The starting design is an 85-residue minibinder that lies against a lipoprotein from Neptunomonas, mostly against its loops. All structures and binding effects here are computed, and none has been measured.

Target sequence: MKLLGPLLCCIWLTACTTHGVQNPNYTQVRSSLVVNDINNYGCAQPLISDIEYIIDTGVRVTETELHDHYSTTGCSVSGTLLDNGLVKDFTFDFGGLIYINDGTTIACGPSCCADPSFEYCTYEE

Starting binder: SQMERDLEDAKKIIRRVRKLLPELFAKLEEVPSPELAALAEEIKAKVEAAAKEKPTDKKAAQEYLERLFVLKLKVFRALRELEAQ

A model of the two together, with the target as the first chain:
């Protein structure tokens, strides 16, 4: 019977397709933040833990969702973080928006904004 | 309209700042900080002045909302700083 050969190929193909795929894992926001205060609003640098809170509890958003449901604030910080050991640049707008230079945007969405103890939030239905 | 949404959001922020400021002043009685006390008084004056403003076009309304949002974040950041002490 020649049926065993096709089954082994399916196992190898499955293993090959999973070996090189990683989900993003953003960690270790670094303390060297640069405050962008173009309008001289007096933007105070956020705590690292507040940026990491959005990474942990936020949602990935598209440009359409950003346009329809979120606002920028004129205050931001730029810094770096790790993605599975790779250093990546990010900008955090104080409206709860983290723009990562790999094209990902993480936002303080409805769940994050429901936290009454967290103020970096602009989400509207 | 966008302007109407911005003005409604600004009213929400004013209410939020007015709620947070008494908390900040109460913390300052427990953990005195002349610098943060001066900041709290400045924010109180600015939010009350802003409550009397009447933005008249889309750009003015957007800038109004942004200024109020930053006032809220300054109160929040001050509360965080006092809580860490």
């Amino acid at each position: 019977m020649k049926l065993l050969g096709p089954l082994l190929c399916c196992i190898w193909l499955t293993a090959c397709t999973t070996h090189g795929v990683q989900n993003p894992n953003y960690t270790q926001v670094r303390s060297s933040l640069v405050v962008n205060d173009i309008n001289n609003y007096g933007c105070a640098q956020p705590l690292i833990s507040d940026i990491e809170y959005i990474i942990d509890t936020g949602v990935r958003v598209t440009e359409t969702e950003l346009h329809d449901h979120y606002s920028t604030t004129g205050c931001s910080v730029s810094g770096t973080l790790l993605d599975n050991g790779l250093v990546k640049d990010f900008t955090f707008d104080f409206g709860g928006l983290i723009y990562i230079n790999d094209g990902t945007t993480i936002a303080c969405g409805p769940s994050c904004c429901a936290d009454p103890s967290f103020e970096y939030c602009t989400y509207e239905e | 309209s966008q302007m109407e949404r911005d003005l409604e959001d600004a009213k929400k922020i004013i209410r939020r700042v007015r709620k947070l400021l008494p908390e900040l002043f109460a913390k300052l009685e427990e953990v005195p900080s002349p610098e943060l006390a001066a900041l709290a008084e400045e924010i109180k004056a600015k939010v009350e002045a802003a409550a009397k403003e009447k933005p008249t076009d889309k750009k003015a309304a957007q800038e109004y909302l942004e200024r109020l949002f930053v006032l809220k974040l300054k109160v929040f950041r001050a509360l965080r700083e006092l809580e860490a002490q």

The binder's helix 3 makes most of the contacts. Its Glu66, Arg67 and Val70 gather around the target's Tyr41, while its Phe69, Leu73 and Phe76 cover a patch including the target's Thr73, Phe94 and Tyr120. Binder Lys72 and Arg80 form salt bridges with target Glu119 and Asp50, respectively. From helix 1, Arg16 pairs with target Glu119, and Arg5 and Asp9 sit near target Glu124.

Each variant is made from, and compared with, the best design so far, which we call the template.

## Position 80

Would Arg80His make this binder worse or better at binding the target? Far worse, by prediction. Arginine lies against the target's Leu47 and pairs with its Asp50, whereas histidine only grazes target Ser117. Shorter and mostly uncharged, histidine probably cannot supply the reach and charge this site favors. We keep Arg80.

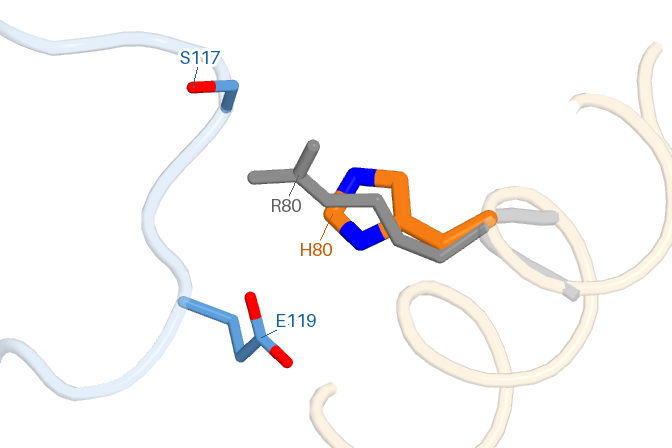
Arg80His near target Ser117 and Glu119, with the old binder laid onto the new pose; in close-ups the old side chain is gray, the new one orange and the target's residues blue. Here and below, any dashes link polar atoms that lie close in one sampled model; the description keeps to bonds found in a majority of the models.

## Positions 9, 12 and 25

Do Asp9Trp, Lys12Arg and Phe25Arg together improve binding? Yes, the prediction improves. Asp9 holds a negative charge near the target's Glu124; tryptophan removes it and rests against target Thr122 and Glu124. Arg12 just reaches that glutamate, and position 25 has no steady contact before or after. Relief of repulsion is a plausible reason, though no mutation is isolated. All three enter the template.

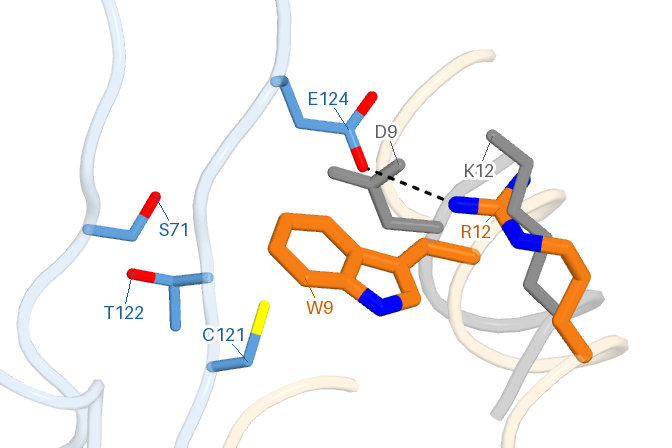
Asp9Trp and Lys12Arg with target Ser71, Cys121, Thr122 and Glu124.

## Position 8

Should we worry that Glu8Arg might wreck binding? No, it is expected to enhance it. The glutamate has no steady partner, but arginine forms a salt bridge with the target's Glu124. Binder Arg5 also gains hydrogen bonds to the backbone of target His67 and Asp68. Although some packing is lost elsewhere, positive charge seems to suit this acidic spot. Arg8 joins the template.

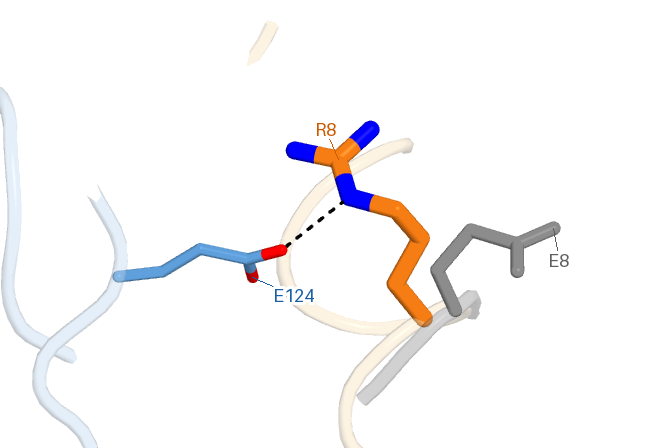
Glu8Arg beside target Glu124, with the old binder laid onto the new pose.

## Positions 65 and 69

How does a variant with Leu65Ala and Phe69Leu stack up against the template? Far behind it in predicted binding. Phe69 touches the target's Thr73, Phe94, Cys121 and Thr122, and leucine keeps only Thr73. Position 65 gives up just a glancing contact with target Ser71. Losing the broad aromatic ring is the likelier cause, but the mutations come together. Neither is kept.

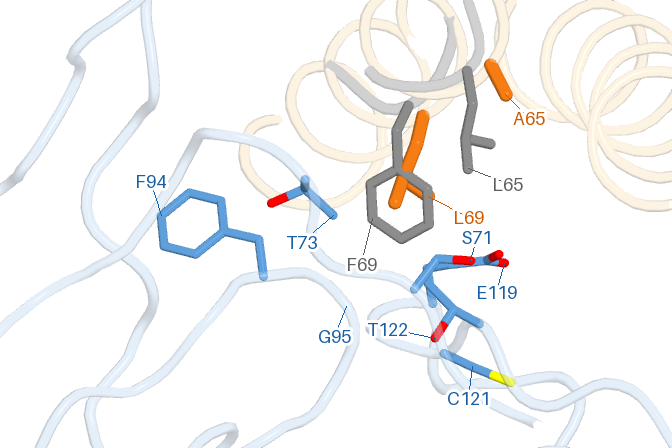
Phe69Leu and Leu65Ala with target Ser71, Thr73, Phe94, Cys121 and Thr122.

## Position 54

Would Lys54Arg weaken binding or strengthen it? Neither: the prediction is about the same. This binder loop position makes no steady contact with either side chain, and the charge is preserved, so the target presumably notices little. Lys54 stays.

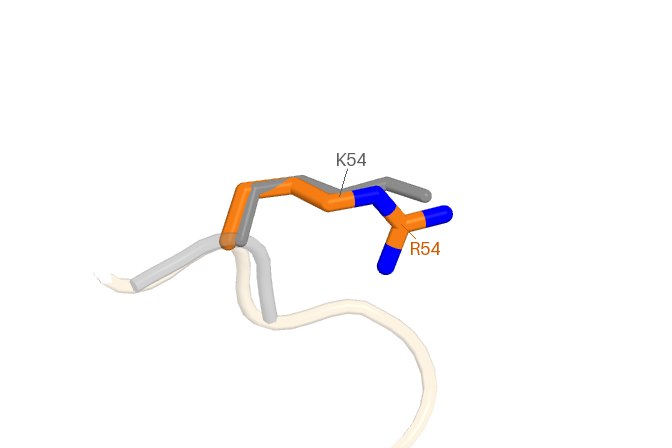
Lys54Arg, with no target residue close enough to be drawn.

## Positions 66 and 72

Does pairing Glu66Lys with Lys72Leu improve binding? No, predicted binding is far worse, and the variant cannot be placed reliably on the target. In the template, Glu66 hydrogen-bonds to target Tyr41, and Lys72 holds target Glu119 by both side chain and backbone. Reversing one charge and removing the other could undo both attachments, but we have no dependable new contacts to check. The template stands.

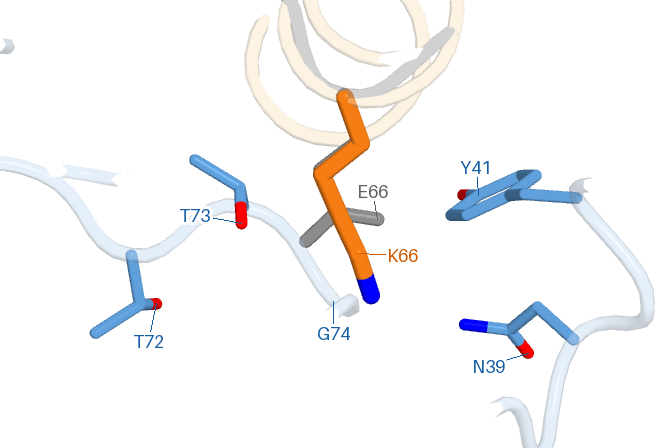
Glu66Lys near target Tyr41 and Thr73, with the variant laid onto the earlier design's pose.

## Positions 5, 9 and 72

Is there reason to fear for binding with Arg5Lys, Trp9Asp and Lys72Met? Yes, it is predicted to worsen. Asp9 puts negative charge back beside the target's Glu124, and binder Arg8 loses its salt bridge there. Met72 still touches target Glu119 but lacks lysine's salt bridge and hydrogen bond. Lys5 trades arginine's backbone hydrogen bonds for one to target Ser71. Poorer charge matching may explain the decline, and none of these is carried forward.

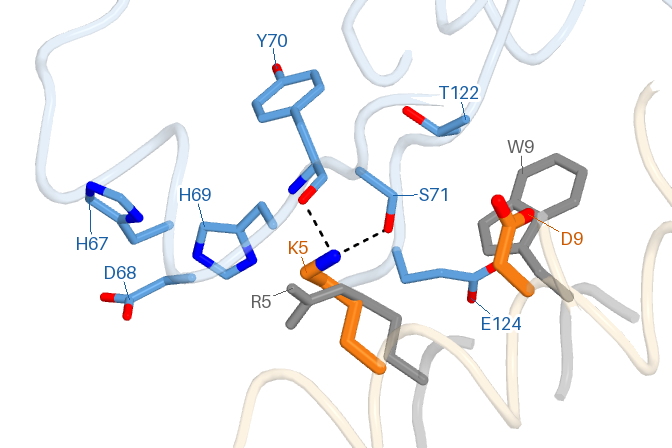
Arg5Lys and Trp9Asp with target His67, Asp68, Tyr70, Ser71, Thr122 and Glu124.

## Positions 65, 69 and 80

Where do Leu65Arg, Phe69Tyr and Arg80Asp leave us relative to the template? Far behind, in the modelled binding. Arg65 gains a hydrogen bond to the backbone of target Thr72, and Tyr69 bonds to that of target Phe94, Glu119 and Cys121. Asp80, however, abandons target Leu47 and Asp50 and sits near the like-charged Glu119. That loss echoes Arg80His, though the other mutations may contribute. We keep the template.

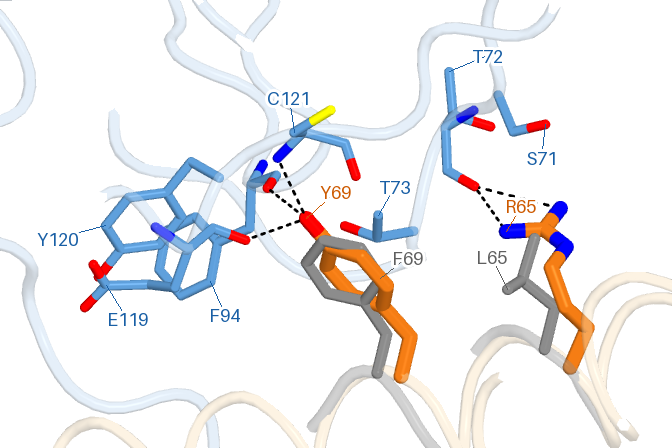
Phe69Tyr and Leu65Arg with target Thr72, Thr73, Phe94, Glu119 and Cys121.

## Positions 8, 72 and 73

Would Arg8His, Lys72Glu and Leu73Asp hurt binding or help it? They are predicted to hurt it greatly, and no trustworthy bound arrangement emerges. In the template, Arg8 and Lys72 pair with the target's Glu124 and Glu119, while Leu73 nestles against its Phe94 and Tyr120. Acids facing a glutamate and an aromatic patch would plausibly be costly, as would losing Arg8's charge. The variant is set aside.

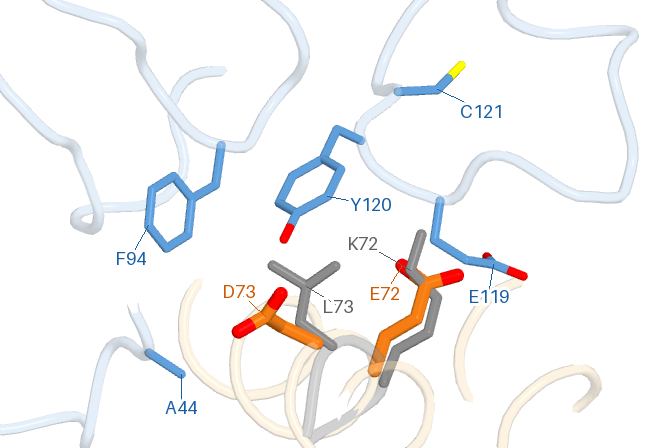
Lys72Glu and Leu73Asp near target Phe94, Glu119 and Tyr120, with the variant laid onto the earlier design's pose.

## Positions 5 and 65

Do Arg5Lys and Leu65Ala improve binding? Yes, according to the prediction. Lys5 keeps hydrogen bonds to the backbone of target His67 and Tyr70 but drops arginine's other contacts, and Ala65 no longer brushes target Ser71. Binder Trp9 shifts from target Cys121 toward Ser71 and Thr73. Helix 1 may settle better, but the contacts do not clearly explain the gain.

Both mutations appeared in earlier variants that fared worse, which suggests that their companions caused those setbacks. This pair enters the template.

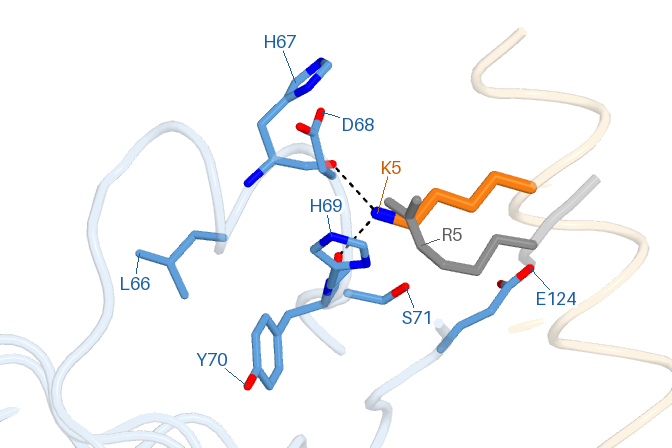
Arg5Lys with target His67, Asp68, His69, Tyr70, Ser71 and Glu124.

## Positions 20 and 69

Should Leu20Phe and Phe69Tyr make us nervous about binding? Yes, the computed binding is worse. Phe20 makes fuller contact with the target's Glu119 than leucine does. Tyr69 keeps the ring's contacts and adds hydrogen bonds to the backbone of target Phe94, Glu119 and Cys121, while binder Arg16 loses its bond to target Pro116. The added contacts do not account for the decline; perhaps the hydroxyl gives up water at too high a price. Neither mutation is kept.

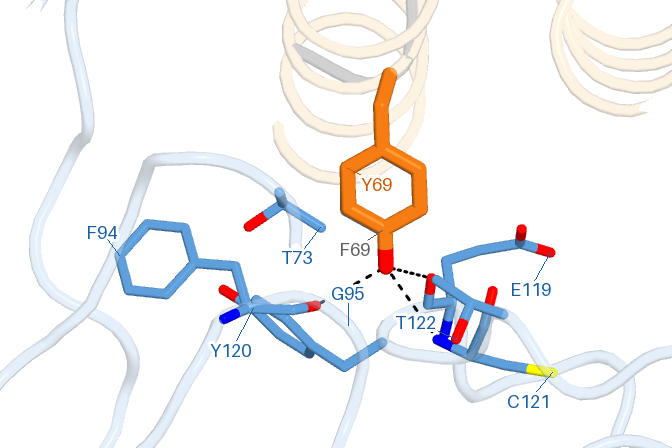
Phe69Tyr with target Thr73, Phe94, Gly95, Glu119, Cys121 and Thr122.

## Position 76

How does the Phe76Gln variant compare with the template? Its predicted binding falls behind. Phenylalanine spans the target's Ser117, Glu119 and Tyr120, while glutamine touches only Glu119. Binder Arg16 also loses its salt bridge to that glutamate, although Arg80 gains one. This lone mutation suggests that the patch prefers a broad nonpolar ring to a flexible amide. Phe76 stays.

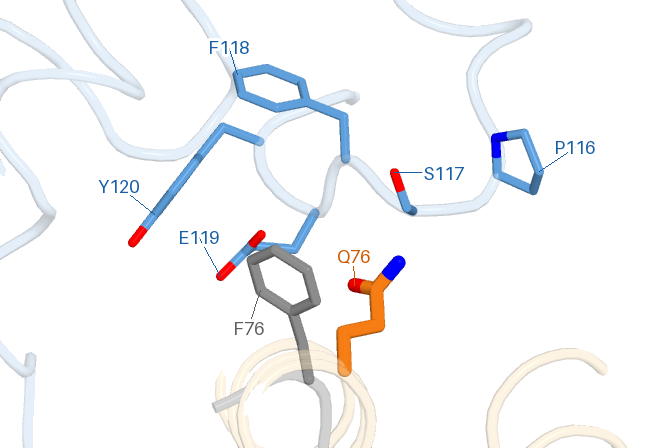
Phe76Gln with target Ser117, Glu119 and Tyr120.

## Positions 8, 9 and 69

Would binding be worse or better with Arg8His, Trp9Thr and Phe69Tyr? Far worse, says the prediction. His8 merely skims the target's Glu124, where arginine forms a salt bridge. Thr9 hydrogen-bonds to that glutamate but surrenders tryptophan's contacts with target Ser71, Thr73 and Thr122. Tyr69 again bonds to the target's backbone. The new hydrogen bonds apparently cannot repay the lost charge and bulk, and the template is unchanged.

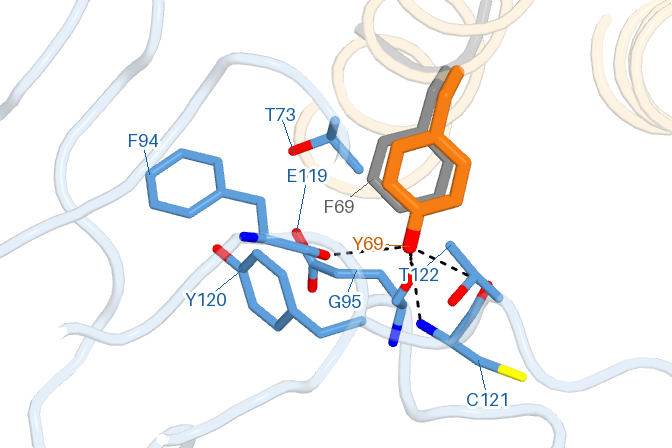
Phe69Tyr with target Thr73, Phe94, Gly95, Glu119, Cys121 and Thr122.

## Positions 66 and 72

Does combining Glu66Asp and Lys72His improve binding? No, it makes predicted binding far worse. Asp66 retains the charge and still touches the target's Tyr41 and Thr73, but loses the hydrogen bond to Tyr41. His72 rests against target Glu119 without lysine's salt bridge or backbone bond. Shorter side chains seem to stay in contact yet miss their polar partners, though we cannot divide the blame. Both are dropped.

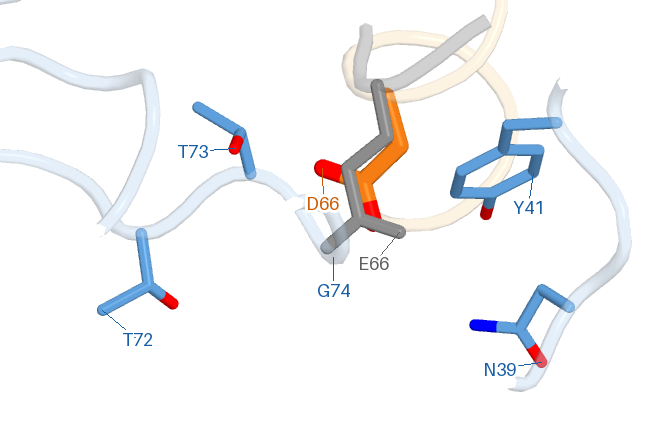
Glu66Asp with target Asn39, Tyr41, Thr72, Thr73 and Gly74.

## Positions 72 and 80

Need we worry about binding with Lys72Asn and Arg80Lys? Yes, it is expected to weaken. Asn72 only just reaches the target's Glu119, which lysine holds by a salt bridge and a hydrogen bond. Lys80 pairs with that glutamate, leaving behind arginine's partners, target Leu47 and Asp50. Positive charge alone thus may not reproduce arginine's role. The template stands.

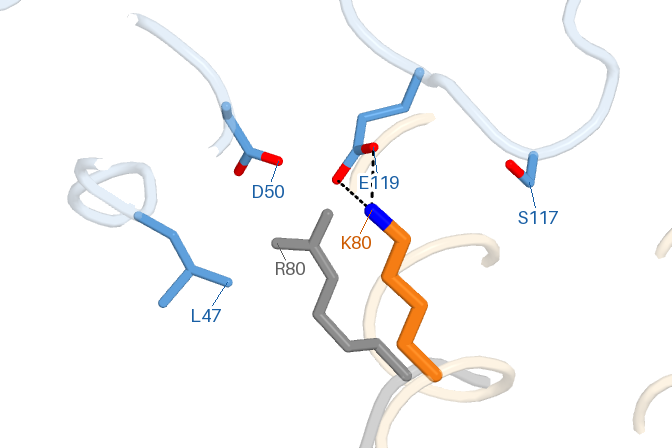
Arg80Lys with target Leu47, Asp50, Ser117 and Glu119.

## Positions 8, 12 and 69

How do Arg8Tyr, Arg12Asn and Phe69Arg measure up against the template? They trail far behind in predicted binding, with no reliable placement on the target. In the template, both arginines form salt bridges with target Glu124, and Phe69 lies against target Thr73, Phe94, Gly95 and Thr122. Removing those charges while putting a new one into a largely nonpolar site probably disturbs both helices' contacts. None is kept.

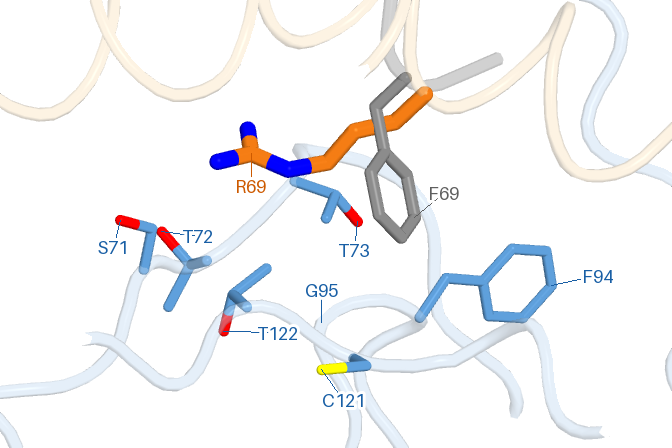
Phe69Arg with target Ser71, Thr73, Phe94, Gly95, Cys121 and Thr122.

## What the target favors

The best design carries Arg5Lys, Glu8Arg, Asp9Trp, Lys12Arg, Phe25Arg and Leu65Ala. Its predicted binding is far better than the starting design's, and its interface is modelled with confidence.

Final binder: SQMEKDLRWAKRIIRRVRKLLPELRAKLEEVPSPELAALAEEIKAKVEAAAKEKPTDKKAAQEYAERLFVLKLKVFRALRELEAQ

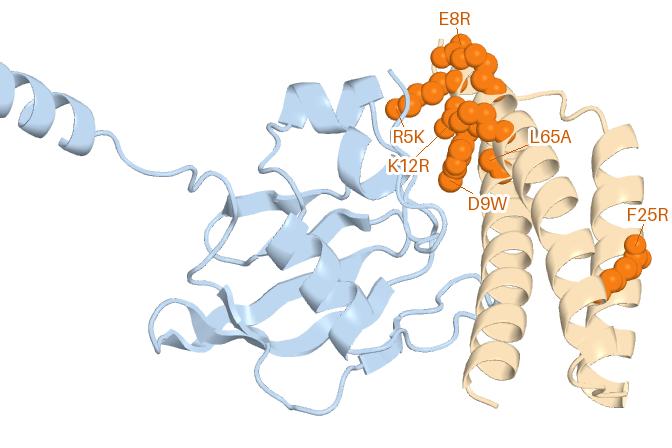
The whole final complex, with the target pale blue, the binder pale orange and side chains that differ from the start as orange spheres.

On the binder's helix 1, the predictions favor arginines at 8 and 12 facing target Glu124, and a bulky tryptophan at 9 against target Ser71, Thr73 and Thr122. Lys5 bonds to the target's backbone, and Arg16, never varied, pairs with target Glu119.

On helix 3, they favor a nonpolar center of Phe69, Leu73 and Phe76, with long charged side chains around it: Glu66 for target Tyr41, Lys72 for Glu119 and Arg80 for Leu47 and Asp50. The evidence is most direct at binder positions 8, 76 and 80, each changed alone; the other interface preferences are inferred from combined mutations.

The predictions argue against placing acids near the target's Glu119 and Glu124, shortening the binder's charged side chains, or making its nonpolar center smaller or more polar, even when doing so adds hydrogen bonds.